# Reading the interface between a minibinder and a TIGR01244 family phosphatase

The target, a TIGR01244 family phosphatase from Hyphomicrobiales: MTTGVDRGLPADMREIGESFAVSGQISLAHVRAIADAGFSVIICNRPDGEAPDQPGAAQIETEARRLGLAFHYIPVFHSGLTSENVEATRRAVSQADGPIFAYCRSGARSSNLHALTMS

The starting design, a 91-residue minibinder: MSEEFLREIEEMSPEEFREFFRKLLEDEEDGEIRAAEVLSFLLEHGMYPHVRVMADTKAEKVRSGELDEEDADDYASLVRMLRELLEEHQQ

The predicted pose of the binder on its target:
Amino acid sequence: MTTGVDRGLPADMREIGESFAVSGQISLAHVRAIADAGFSVIICNRPDGEAPDQPGAAQIETEARRLGLAFHYIPVFHSGLTSENVEATRRAVSQADGPIFAYCRSGARSSNLHALTMS
Amino acid sequence: MSEEFLREIEEMSPEEFREFFRKLLEDEEDGEIRAAEVLSFLLEHGMYPHVRVMADTKAEKVRSGELDEEDADDYASLVRMLRELLEEHQQ
């Protein structure tokens, strides 16, 4: 029997609710592991261009769609969290047919957005 | 955090929660993600006095100058949103 790390899931992944997990930046290889783990949705909260080696959101989206995952790009910029981010996240949650995986640079922005949807 | 632990938070007064939350934020490994889990629980259960404690604590951290620019921006935007939410629940 393999652990989550042995299945290629991000080592910094944390579950923050029964149907919601977060992590820092993911790779294309992580997308396959996320799909194999039974997630239905990926949310990218990291704006393109925060780091030189960062995979673009469109690259992640293409791989997610290829594997049957829904994908939402809801970037949280340097100006910080916005009501529009929260509303978009609520819509993504309402549309989800299964567990959601969200990421940013460290997972913190993704975690706060999830919390704000509980209001 | 376990569901049992989150239920213990529900029994804390806002004053007890303030000390708990300060200690939680000092946990360098995953204190921010744990803090977001607590916030999710507080909002889900309508525990607005405790949400105010979180907002005030994070605002104090911004004012202290201890945070780098990026973290300060993240904290400030969260505080702003929480304060707007708190105003809606006070009328």

Two binder helices covered the site. Helix 3 ran from target R14 and I16, on a strand, along a target helix carrying S111, N112, A115 and M118. Helix 5 lay against the target loop around L81, reached target L116 and formed a salt bridge with target R105.

All structures here were predicted, and every outcome came from comparing computed interface scores, with nothing measured. In each trial, a script mutated the best design so far, the current lead, and the variant was judged against it.

## Helix 3 and the target helix

Trial 1 made L39->V + L43->F and came out far behind in the prediction. Binder L39 had rested on target A115, and binder L43 on target M118 and S119. Both replacements were hydrophobic, but valine is shorter than leucine and phenylalanine bulkier, so shape may have been the problem. The variant could not be placed reliably, leaving its contacts unknown.

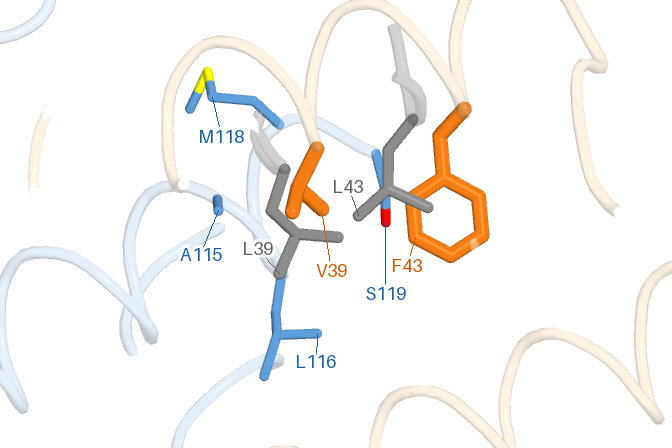
L39->V + L43->F beside target A115, L116, M118 and S119, with old side chains gray, new ones orange and target residues blue. These views use one predicted model apiece and draw its polar contacts as dashes; the description keeps to bonds found in a majority of the models.

With L39->V + E32->D + D74->E + R80->G in trial 2, computed binding fell sharply. Binder E32 and D74 had only grazed target A108 and R109, while binder R80 had hydrogen-bonded to the backbone of target L81. No dependable complex emerged. Glycine lacks arginine's reach and tends to loosen helices, though the repeated valine was also a suspect.

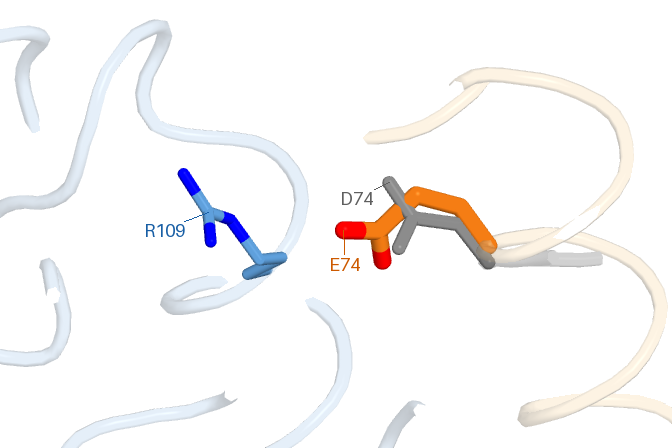
D74->E near target R109, overlaid on the earlier pose.

Trial 3, A36->G + L43->N + E44->L, was computed to be strongly unfavorable. Binder A36 had sat against target S111 and N112, and binder E44 at the fringe of target M118. The new arrangement was uncertain, but removing alanine's methyl group and making binder position 43 polar plausibly weakened packing along helix 3.

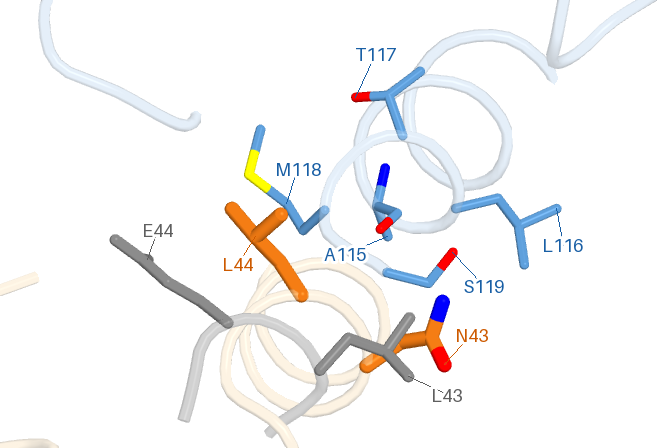
L43->N + E44->L beside target A115 through S119, overlaid on the earlier pose.

In trial 4, E32->P + L43->D + E70->S + L78->T proved far inferior by the score. Binder E70 had supplied the salt bridge to target R105, and binder L78 had touched target L81, N112 and L116. The prediction settled on no clear placement. Losing that charge and two hydrophobic leucines offered several possible causes.

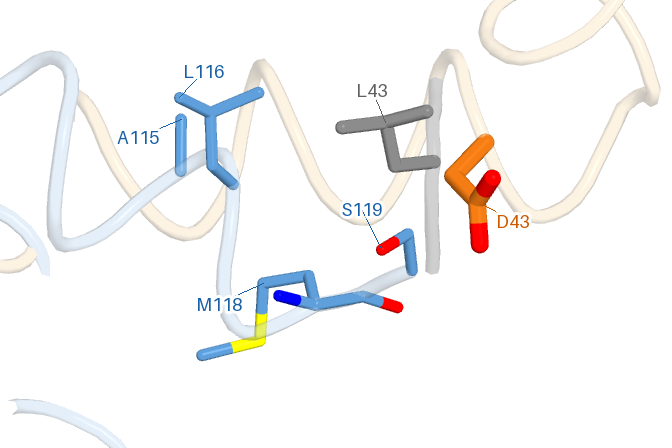
L43->D near target A115, L116, M118 and S119, overlaid on the earlier pose.

## The target strand and the loop around H78

Trial 5 made E32->A + E37->M and came out ahead in the prediction, becoming the current lead. Binder A32 skimmed target A108 as the glutamate had, and binder M37 kept the contact with target I16. Methionine is probably a better neighbor for isoleucine than a charged side chain, although neither mutation was tested alone. On helix 5, binder E70 and D73 gained contact with target H78, and binder D74 gained a hydrogen bond to it.

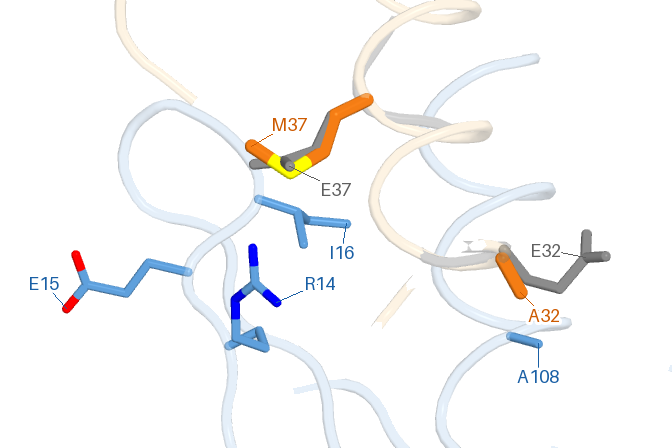
E32->A + E37->M with target R14, E15, I16 and A108.

Trial 6 brought Y75->Q + S77->N + M81->F, and computed binding dropped steeply. Binder position 75 stayed out of steady contact. Binder N77 turned a glancing contact into a hydrogen bond with the target H78 backbone and packing against target G80. Binder F81 extended beyond target L81 and T82 to S83, V86 and L116. Binder L78 lost target L81, but the contacts hardly explained so large a drop.

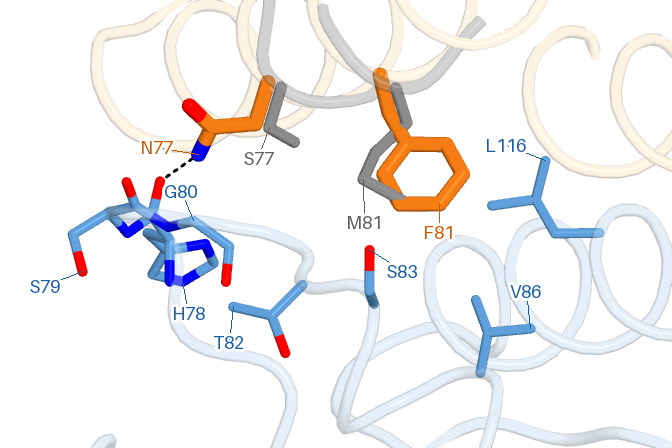
S77->N + M81->F among target H78, G80, T82, S83, V86 and L116.

S40->G + E44->R + D74->S + L78->P put trial 7 far behind in the prediction. Binder S40 had lain against target A115, D74 against target H78, and L78 against target L81, N112 and L116. No trustworthy complex was found. Proline interrupts helical hydrogen bonding and glycine adds flexibility, so both contact helices may have suffered.

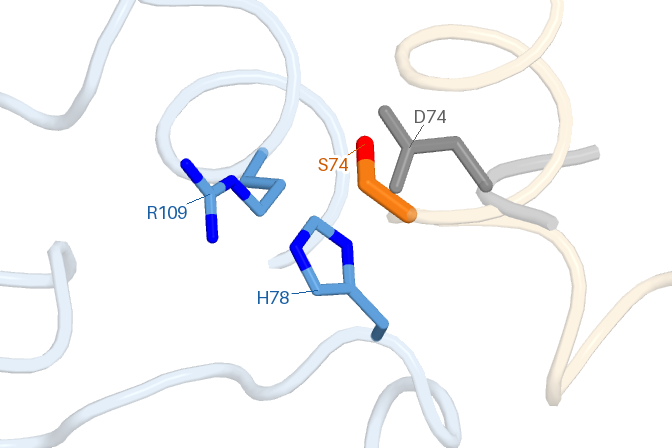
D74->S beside target H78 and R109.

Trial 8, D30->Q + E44->M + D73->Y + R80->M, was much inferior by the score. Binder D30 had formed a salt bridge with target R14, D73 had leaned on target H78, and R80 had bonded to the target L81 backbone. The variant's placement was unresolved, but removing four charged side chains may have cost useful polar interactions.

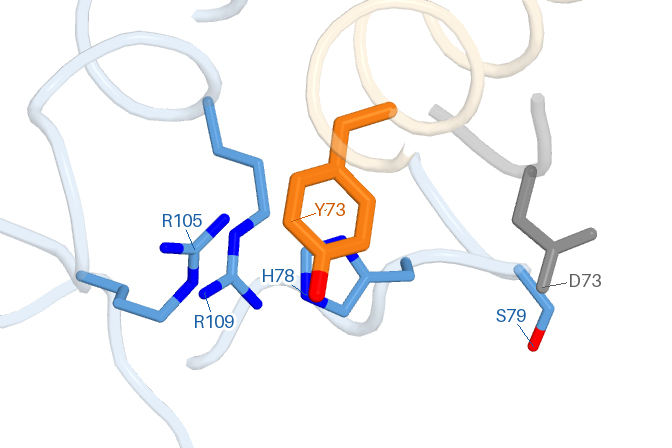
D73->Y near target H78, S79, R105 and R109, overlaid on the earlier pose.

For trial 9, L39->F + E44->R + M81->V was computed to be highly unfavorable. Binder L39 had met target A115, and binder M81 had met target L81 and T82. Without a reliable structure, one can only infer that the ring crowded the first site or that valine fell short of the second.

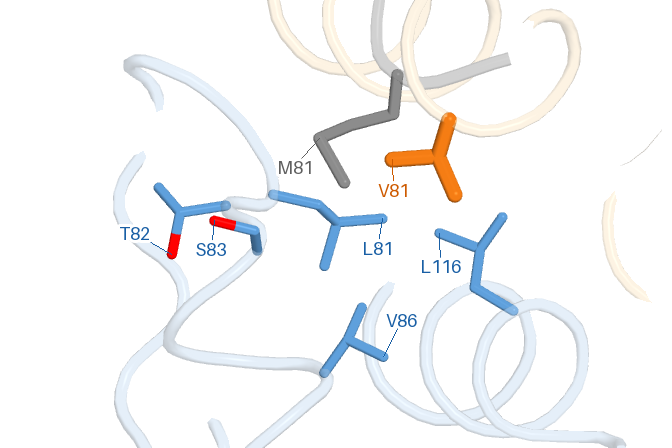
M81->V with target L81, T82, S83, V86 and L116.

Trial 10 combined I33->A + E44->D + S77->Q + L78->Y, and computed binding went far down. Binder I33 had rested against target R14, while binder S77 and L78 lay beside target L81. The new contacts could not be established. Alanine may have left a gap, and the larger helix 5 residues may have lacked room.

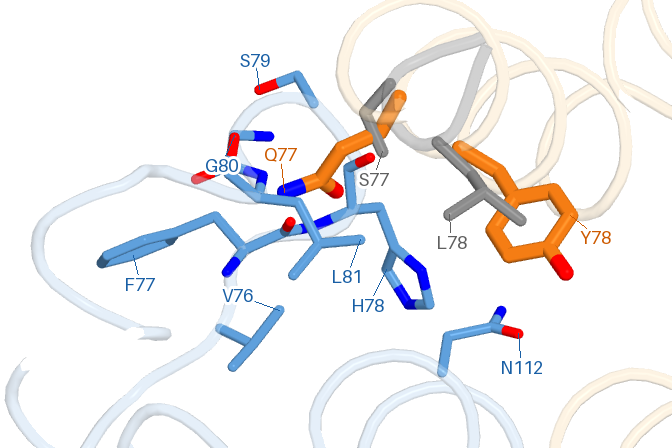
S77->Q + L78->Y near target V76 through L81 and N112, overlaid on the earlier pose.

In trial 11, I33->Y + E70->Q finished far behind in the prediction. Binder Y33 reached target I16 as well as R14, and binder E44 settled against target M118. However, binder Q70 traded the salt bridge with target R105 for a hydrogen bond and packing, and let go of target H78. Binder D30, A36 and D73 also lost packing against target R14, N112 and H78, respectively. Either the missing charge or the bulky ring could have unsettled the interface.

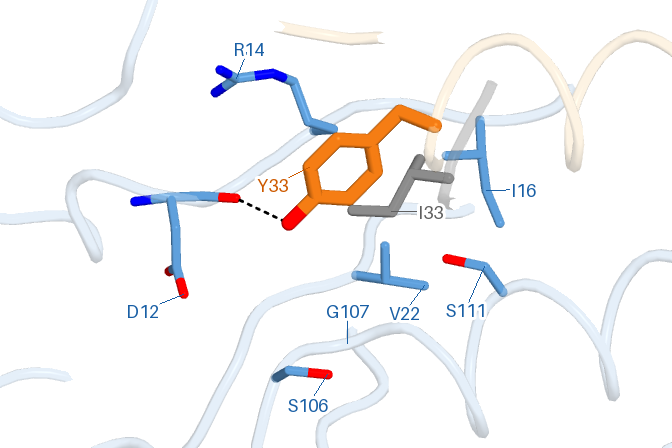
I33->Y among target R14, I16, V22, G107 and S111.

## The hydrophobic surface around target A115 and L116

Trial 12 made M37->L + L43->Y + D73->H + L78->E and was greatly inferior by the score. Binder M37 had touched target I16, D73 had touched target H78, and both leucines had touched target L116. No clear binding geometry resulted. A charged glutamate beside target L81 and L116 was one plausible liability.

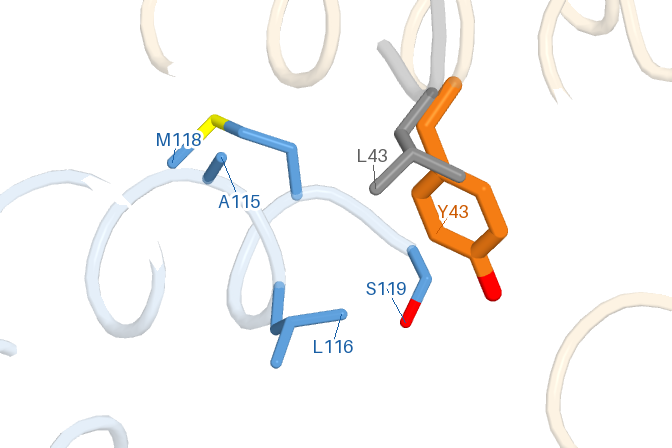
L43->Y near target A115, L116, M118 and S119, overlaid on the earlier pose.

With R34->G + S40->A + M81->F in trial 13, computed binding went up, and all three mutations entered the current lead. Binder position 34 had no stable contact before or after. Binder A40 offered target A115 a nonpolar, helix-friendly partner, while binder F81 added target S83, V86 and L116 to methionine's contacts. Binder L78 lost target N112. The ring's broader coverage may have helped, but it had made the same contacts in trial 6, so it did not guarantee a gain.

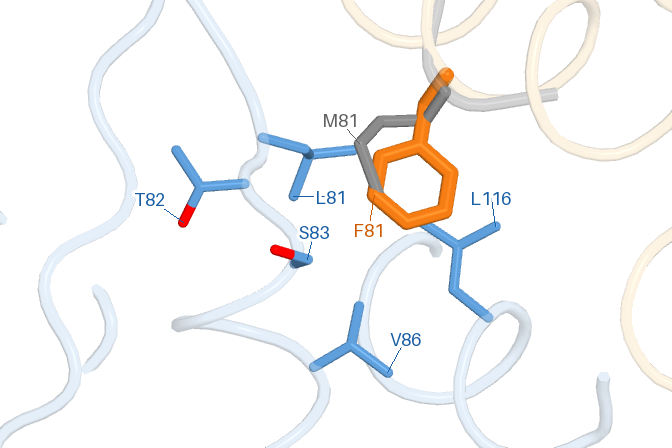
M81->F with target L81, T82, S83, V86 and L116.

Trial 14, L78->I + R80->I, was computed to be very unfavorable. In the current lead, binder L78 touched target L116 and binder R80 hydrogen-bonded to the target S79 backbone. The variant had no convincing placement. Isoleucine's side chain cannot make that bond, and its branching near the backbone may have suited helix 5 poorly.

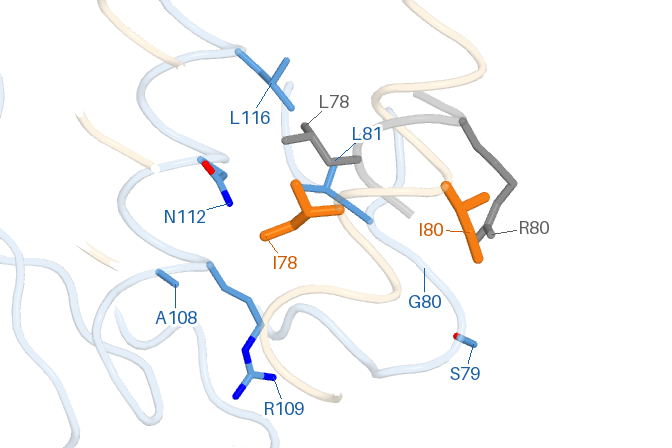
L78->I + R80->I near target S79, G80, L81, N112 and L116.

L43->V + E44->R left trial 15 far behind in the prediction. Binder L43 had spanned target L116, M118 and S119, whereas binder E44 only brushed target M118. Valine may have been too short, although the complex was too uncertain to show this, and the neighboring charge reversal could also have mattered.

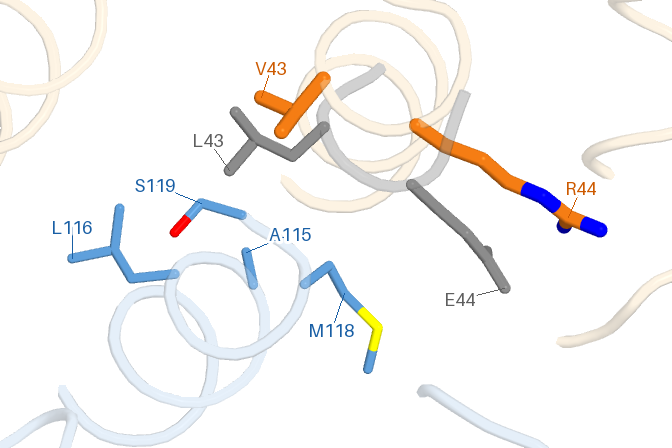
L43->V + E44->R near target A115, L116, M118 and S119, overlaid on the earlier pose.

Trial 16 paired A36->M + L39->A, and computed binding declined heavily. Binder A36 had fitted against target S111 and N112, and binder L39 against target A115. No firm arrangement was predicted. Methionine may have crowded a close approach between the helices, while alanine withdrew hydrophobic surface a turn away.

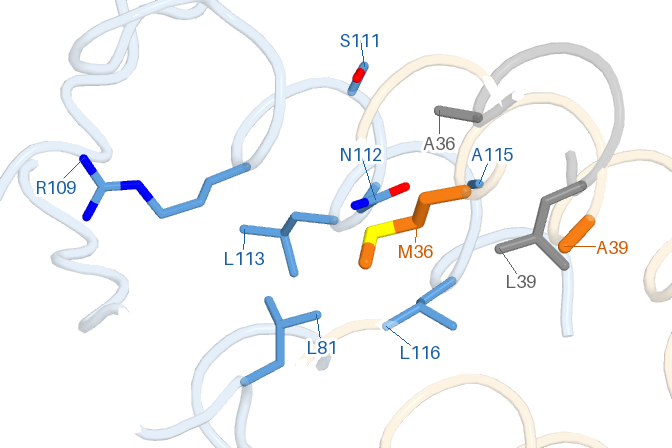
A36->M + L39->A near target S111, N112, A115 and L116, overlaid on the earlier pose.

## Along helix 5

Trial 17, L6->Y + M54->F + D73->E + Y75->Q, was superior by the score and became the current lead. Binder positions 6 and 54 made no lasting target contact. Binder E73 stayed against target H78, and Q75 came just within reach of target N112. Binder D71 gained a salt bridge to target R105, and L78 regained target N112. Meanwhile, binder A36 lost target N112, and E70 lost its hydrogen bond to target H78 and its packing, though not its salt bridge, with target R105.

The added charge pair may have helped, but no single mutation could be credited. With both Y75->Q and M81->F now accepted, S77->N looked the likeliest cause of the drop in trial 6, though the surrounding sequences differed.

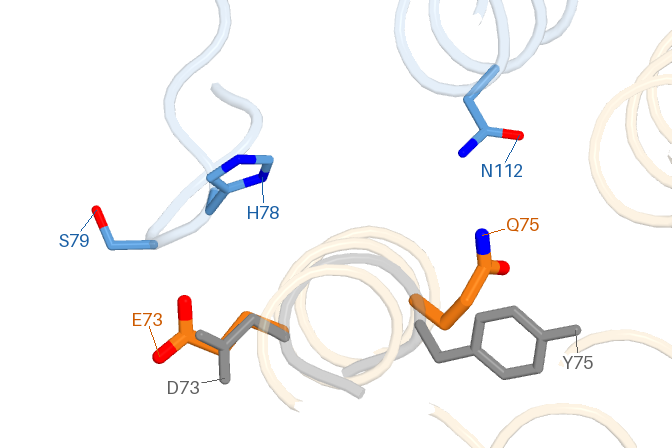
D73->E + Y75->Q with target H78, S79 and N112.

Trial 18 made A35->G + L85->M and came out about level in the prediction, so the current lead stayed. Binder position 35 had no consistent target contact in either form, and M85 only skimmed target S119, as leucine had. Such peripheral positions probably had little influence on the interface.

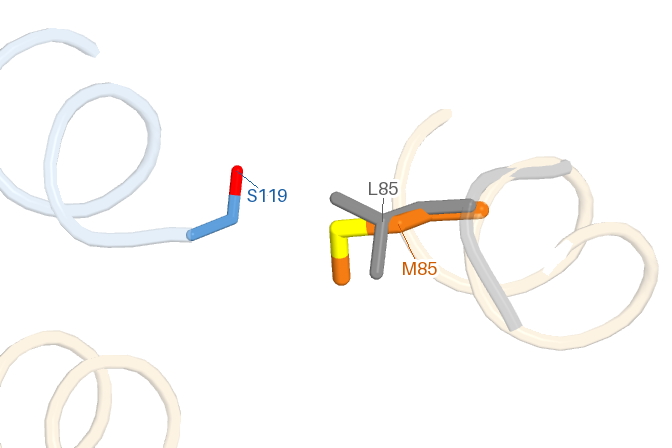
L85->M beside target S119.

## The whole interface

The best design came from trial 17 and stood far ahead of the start in the prediction. It carried L6->Y + E32->A + R34->G + E37->M + S40->A + M54->F + D73->E + Y75->Q + M81->F.

Its sequence: MSEEFYREIEEMSPEEFREFFRKLLEDEEDGAIGAAMVLAFLLEHGMYPHVRVFADTKAEKVRSGELDEEDAEDQASLVRFLRELLEEHQQ

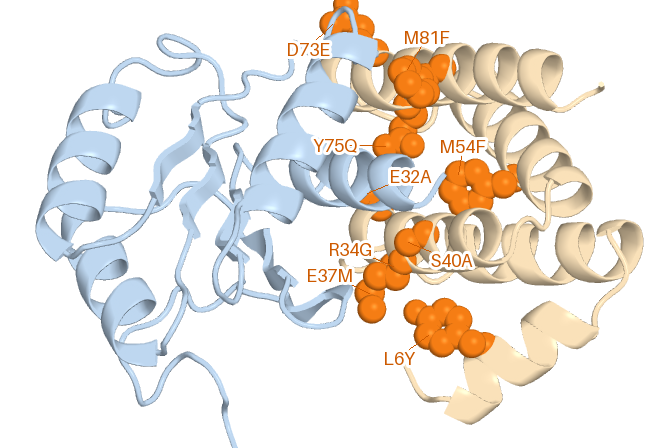
The final complex, with the target pale blue, the binder pale orange and side chains that differ from the start as orange spheres.

On binder helix 3, the predictions favored a nonpolar face with closely matched sizes. I33 fitted among target R14, V22, G107 and S111, and M37 covered target I16. Small alanines at 36 and 40 approached target S111 and A115, while leucines at 39 and 43 covered target A115, L116, M118 and S119.

On binder helix 5, they favored an acidic stretch followed by a hydrophobic patch. E70 and D71 paired with target R105, and E70, E73 and D74 gathered around target H78. Binder S77 and R80 offered hydrogen bonds to the target loop's backbone. Binder L78 met target N112 and L116, and the F81 ring spread across target L81, T82, S83, V86 and L116.

The predictions disfavored variants that replaced binder L39, L43 or L78, even with other hydrophobic residues, resized I33 or A36, neutralized E70, or gave up S77 or R80. Because mutations always came in groups, these preferences remain inferences about individual positions. Extra contacts alone did not ensure better computed binding, and the favored combination was snug nonpolar packing along the target helix with acidic side chains facing target H78 and R105.